Target, a TIGR00268 family protein from Poribacteria bacterium: MGMETEISPLEQAKVLLKDFNIDGASLFDHLPVLRIQVSESQFSRVMELRSELVEKLKPTGFRFISLDLDTPQ

Starting minibinder: SELEKRLKKLKKIKKEYKIKRILFIKIKKKNYESPLPAIILKEPTIKKVLEIRNKLRKELPNFGFTVVFEDEKTLKKYKYKKIGGEIEIEFQ

Every structure here, like every gain, loss or tie, is a computational estimate rather than a measurement.

## Step 1

The binder's replacements are V to L at position 49, V to I at 67 and L to I at 75. The old residues touch target F43/M47, L67/L69 and F64, respectively. This sequence is predicted to bind about as tightly, so the start remains the current lead. Those contacts persist and binder I67 adds target M47, suggesting room for similar hydrophobic shapes.

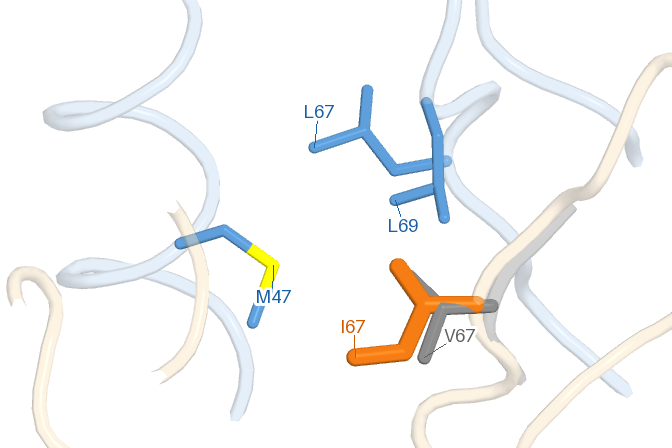
V to I at position 67 (old side chain gray, new orange), with target M47, L67 and L69 in blue. Throughout, dashed lines are the polar contacts of just the one model drawn; the discussion ignores those that don't recur across predictions.

## Step 2

This step makes L to M at position 36, F to V at 69 and I to K at 87. Binder L36 touches target H30, I87 has no stable partner, and F69 fills a pocket of target V46, M47, R50, V54, I65 and L67. The variant is a far weaker predicted binder and is dropped. Binder M36 shifts to target R35, while V69 reaches only target M47, R50 and I65, probably underfilling the pocket.

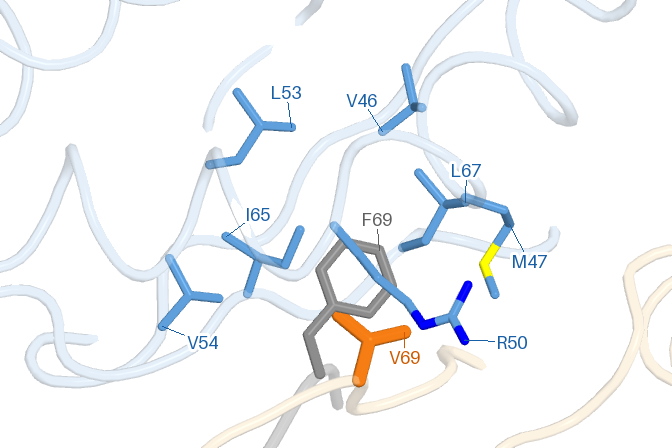
F to V at position 69, with target M47, R50 and I65.

## Step 3

Next come K to S at position 30, T to N at 45 and F to W at 69, the pocket residue. Binder K30 hydrogen-bonds to target D29's backbone, and T45 grazes target M47. The result is a large loss in predicted affinity. Both peripheral contacts vanish, and tryptophan misses target V46 and V54, perhaps fitting poorly despite its size.

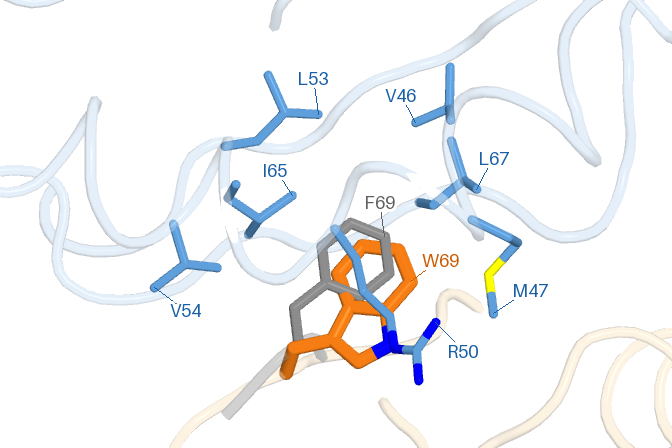
F to W at position 69, with target V46, M47 and V54.

## Step 4

The replacements are N to D at position 62, V to I at 68 and Y to R at 78. Binder N62 has no stable partner, V68 and Y78 touch target F64, and Y78 hydrogen-bonds to target R63. This sequence is predicted to bind more tightly and becomes the current lead. Binder I68 keeps target F64, F69 adds target L53 and S66, and E70 adds target V54. Better packing may outweigh placing R78 near the positive target K58 and R63, though no replacement is isolated.

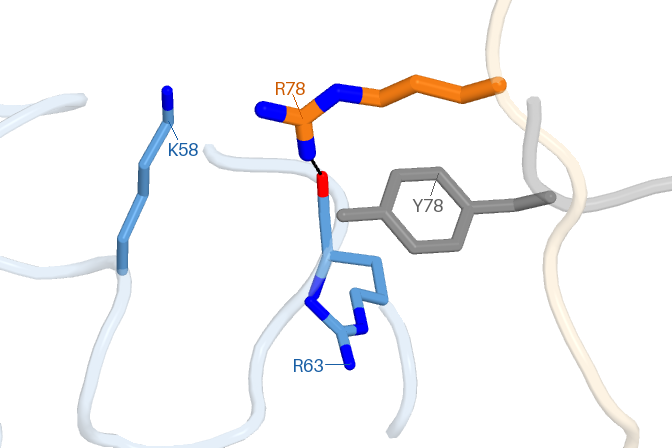
Y to R at position 78 near target K58 and R63, with the old binder overlaid on the new pose.

## Step 5

This step makes T to P at position 66, V to I at 67 and E to G at 70. Binder T66 and V67 hydrogen-bond along target strand S66–D68, and E70 touches target V54. The variant is a far weaker predicted binder, with no reliable placement. Proline probably disrupts strand pairing, since I67 is tolerated in step 1.

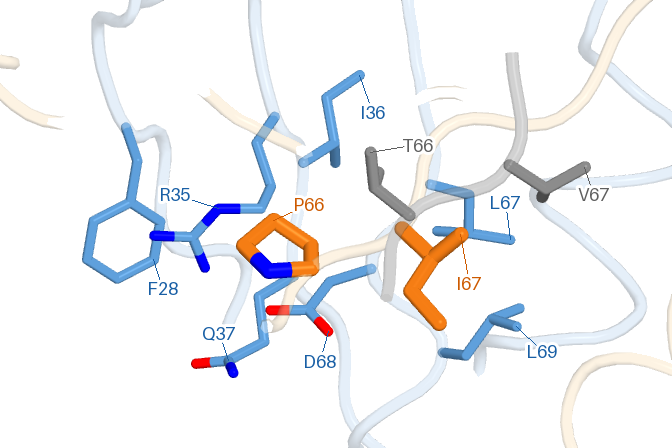
T to P at position 66 and V to I at 67, overlaid on the earlier pose by target L67, D68 and L69.

## Step 6

Next come F to L at position 65, V to L at 67 and F to R at 69. The old backbones pair with target L69, L67 and I65, respectively. Predicted affinity falls sharply, and no dependable arrangement emerges. Putting a charge in the largely hydrophobic pocket is a plausible cause.

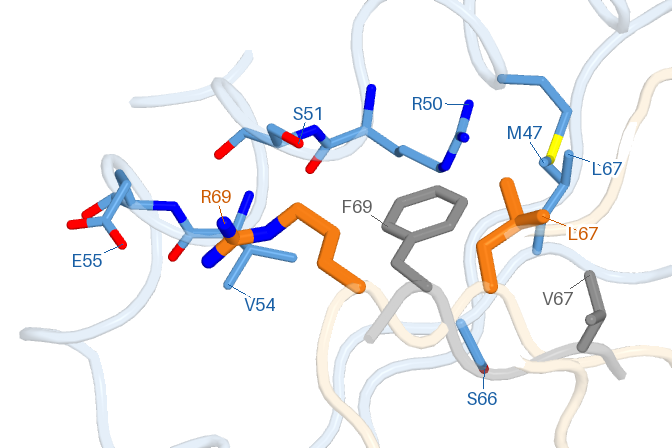
F to R at position 69 and V to L at 67, overlaid on the earlier pose by target M47, R50 and L67.

## Step 7

The replacements are I to V at position 27, F to G at 69 and K to P at 81. Binder I27 touches target H30, F69 fills the pocket, and K81 lacks a lasting contact. This sequence is predicted to bind far more loosely. Binder V27 keeps target H30 and P81 reaches target F64, but glycine only brushes target R50, likely leaving the pocket empty.

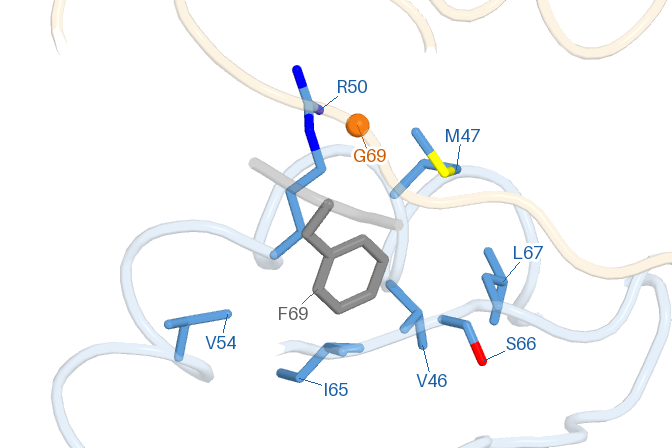
F to G at position 69, with target M47, R50 and I65.

## Step 8

This step makes P to D at position 44, R to K at 53 and Y to W at 80. Binder P44's backbone bonds to target R50, R53 salt-bridges target E40, and Y80 grazes target F64. The variant is predicted to be neither stronger nor weaker and is not kept. Lysine preserves the bridge, D44 adds one to target R50, and W80 rests on target F64. Lost hydrogen bonds from binder R57 may offset these gains.

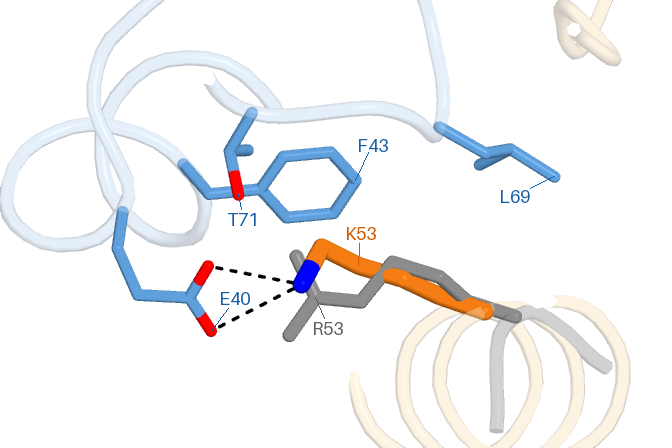
R to K at position 53, with target E40, F43, L69 and T71.

## Step 9

Next come R to N at position 53, R to L at 57 and F to I at 69, in the pocket. Both arginines salt-bridge target E40. The predicted affinity loss is large. The binder repositions and none of the new residues holds the target, possibly because the charge pairing and pocket fit change together.

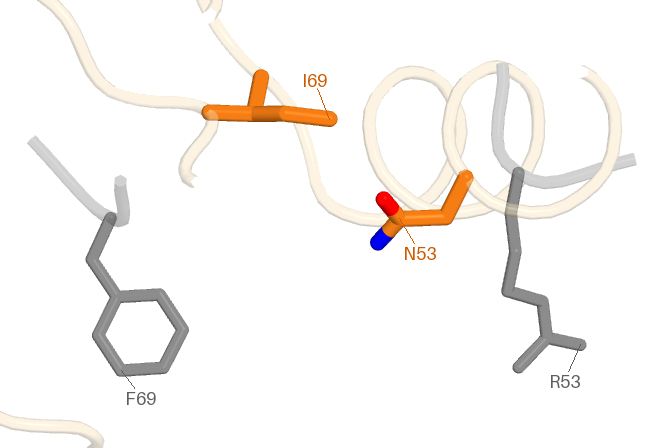
F to I at position 69 and R to N at 53, with the old binder overlaid on the new pose.

## Step 10

The replacements are F to L at position 69, I to K at 83 and F to L at 91. Binder F69 fills the pocket, I83 touches target L31, and F91 has no stable partner. Predicted tightness is about unchanged, so the current lead stays. Binder K83 loses its contact, but L69 retains target M47, R50, I65, S66 and L67, apparently enough of the pocket.

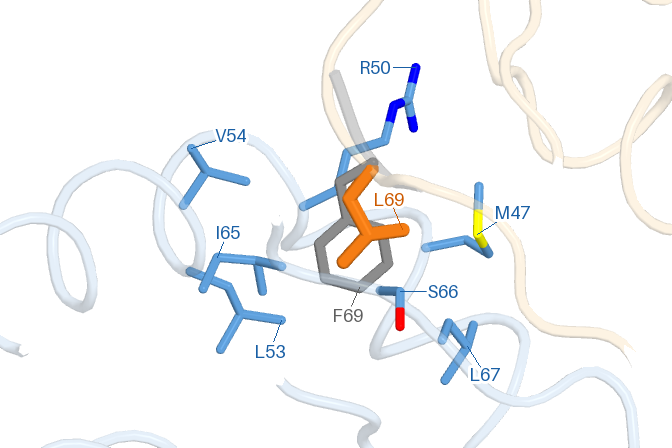
F to L at position 69, with target M47, I65 and L67.

## Step 11

This step makes R to G at position 53, F to I at 69, in the pocket, and R to A at 78. Binder R53 engages target E40, F43 and L69, and R78 lies near target K58 and R63. The variant is a far weaker predicted binder. Alanine reaches target F64, but glycine forfeits the salt bridge and isoleucine misses target L67. Either loss could matter.

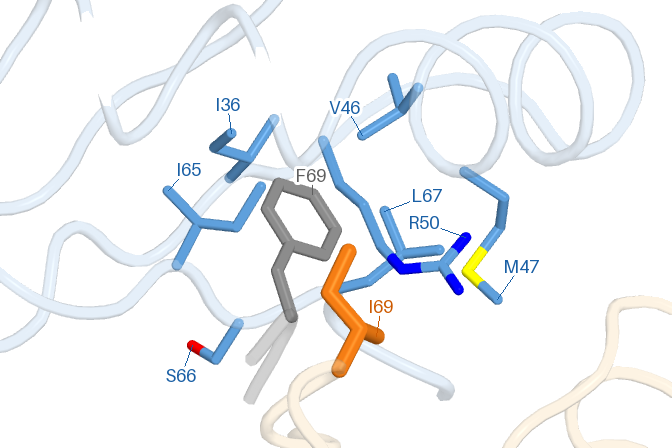
F to I at position 69, with target M47, I65 and L67.

## Step 12

Next come P to E at position 44, R to P at 57 and V to F at 67. The old residues engage target R50, E40/L69/T71 and L67/L69, respectively. Predicted affinity drops steeply, leaving placement uncertain. Proline may break the binder's second helix, and phenylalanine may crowd the paired strands.

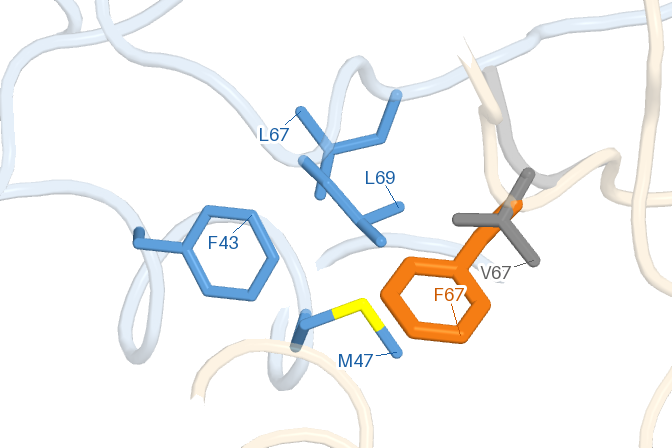
V to F at position 67, with target F43, M47, L67 and L69.

## Step 13

The replacements are I to T at position 25, R to V at 53 and I to A at 83. The old residues touch target V33, E40/F43/L69 and L31, respectively. This sequence is predicted to bind far more loosely. In a changed pose, binder T25 grazes target R50, A83 meets target F64, and V53 is disengaged, again suggesting that 53 needs a long, positive side chain.

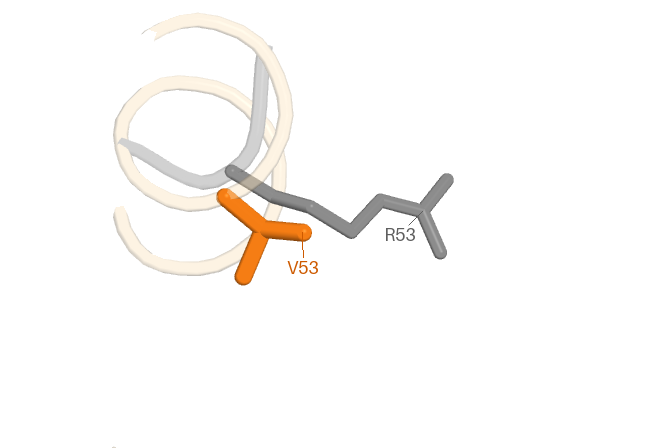
R to V at position 53, with the old binder overlaid on the new pose.

## Step 14

This step makes I to T at position 46, T to V at 66 and F to L at 69, in the pocket. Binder I46 touches target M47 and E48, and T66 hydrogen-bonds along target S66–D68. The variant is the stronger predicted binder and becomes the current lead. Binder T46 hydrogen-bonds to target E48, and strand-favoring V66 lies against target R35 and S66–D68. Leucine sits as in step 10's tie, so the other replacements may supply the gain.

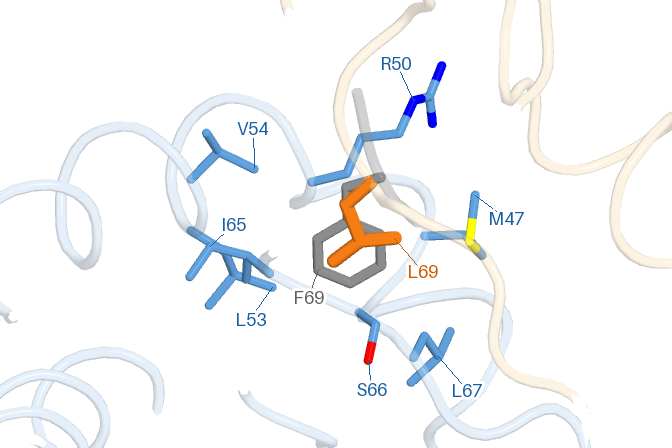
F to L at position 69, with target M47, R50 and L67.

## Step 15

Next come I to M at position 25, R to A at 78 and E to D at 88. Binder I25 now touches target P32, V33 and F64, R78 contacts target K58 and R63, and E88 salt-bridges target R63. Predicted affinity declines. Methionine keeps only target V33, alanine has a backbone bond to target R63, and aspartate loses the bridge, probably being too short.

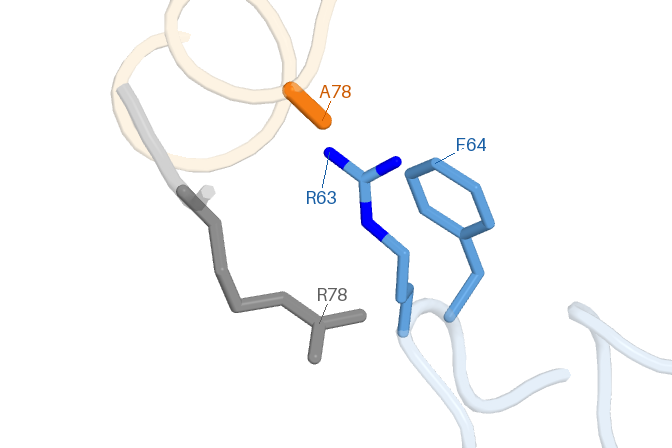
R to A at position 78 near target R63 and F64, with the old binder overlaid on the new pose.

## Step 16

The replacements are F to H at position 65, R to N at 78 and I to K at 83. The old residues touch target L69, K58/R63 and L31, respectively. This sequence is predicted to bind more loosely. Histidine preserves its contacts, but asparagine only skims its neighbors and lysine disengages, so reduced peripheral packing may contribute.

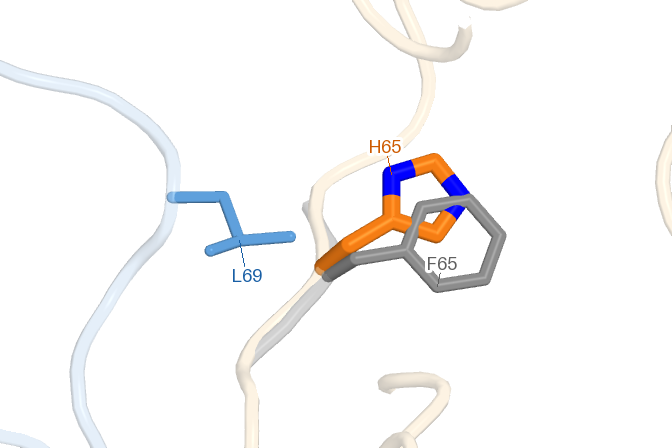
F to H at position 65, with target L69.

## Step 17

This step makes P to Q at position 44, F to W at 65 and R to Y at 78. The old residues engage target R50, L69 and K58/R63, respectively. The variant is the weaker predicted binder. Glutamine adds target M47, tryptophan keeps target L69, and tyrosine finds no lasting partner. Binder L69 loses target M47, but the contacts do not single out a cause.

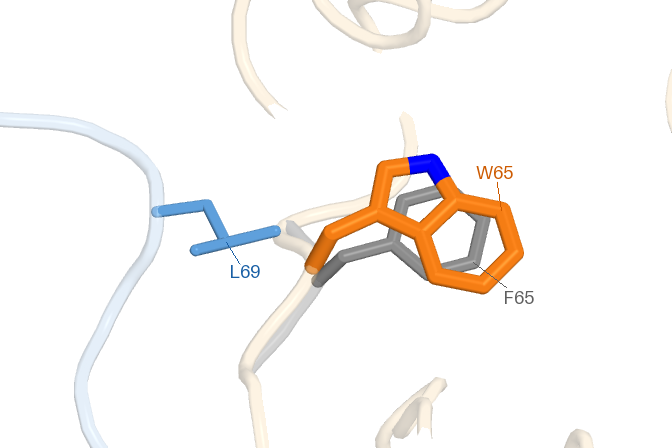
F to W at position 65, with target L69.

## Step 18

Next come T to S at position 45, T to K at 46 and L to R at 69, in the pocket. Binder T45 grazes target M47 and R50, and T46 bonds to target E48. The result is a large predicted affinity loss. The binder sits differently, with all the new residues disengaged. As in step 6, arginine probably suits the pocket poorly.

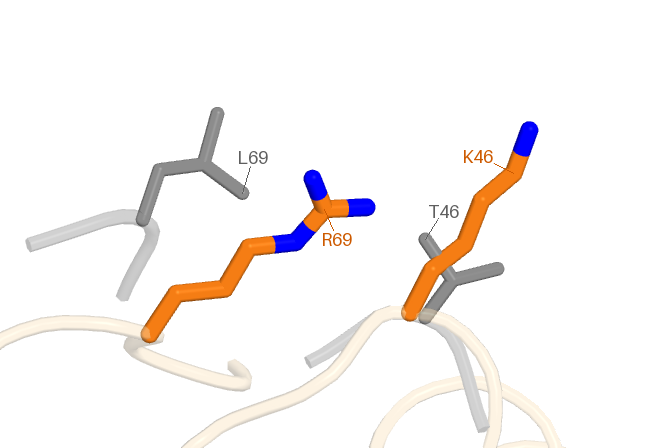
L to R at position 69 and T to K at 46, with the old binder overlaid on the new pose.

## What the predictions favor

The best design carries the replacements from steps 4 and 14 and is predicted to bind far better than the start, with a confidently modelled interface.

Final sequence: SELEKRLKKLKKIKKEYKIKRILFIKIKKKNYESPLPAIILKEPTTKKVLEIRNKLRKELPDFGFVVILEDEKTLKKRKYKKIGGEIEIEFQ

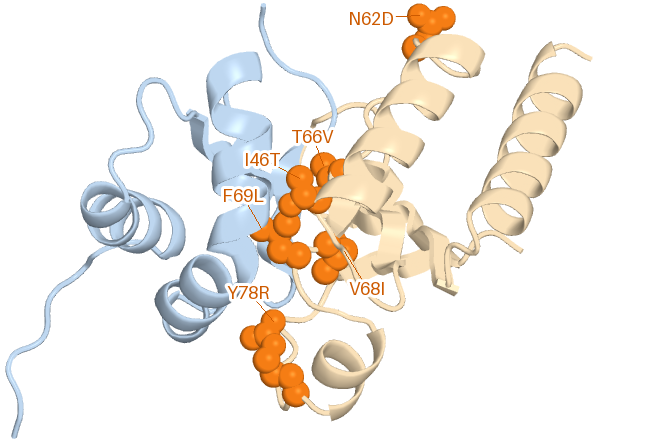
The final complex, with the target pale blue, the binder pale orange and side chains changed from the start as orange spheres.

The predictions favor a binder whose backbone at positions 65, 67 and 69 pairs with target L69, L67 and I65. Along this stretch they favor F65, V66, V or I at 67, and I68 against target F64. Binder position 69 needs L or F for the pocket around target M47, R50, I65 and L67.

On the binder's second helix, they favor R or K at 53 and R57 facing target E40, with T46 bonding to target E48. At the edge, binder I25, R78 and E88 appear worth keeping near target V33, K58 and R63.

The predictions disfavor G, V, I, W or R at binder position 69, short side chains at 53, and proline at 57 or 66. Because replacements always come in groups, each of these preferences is an inference.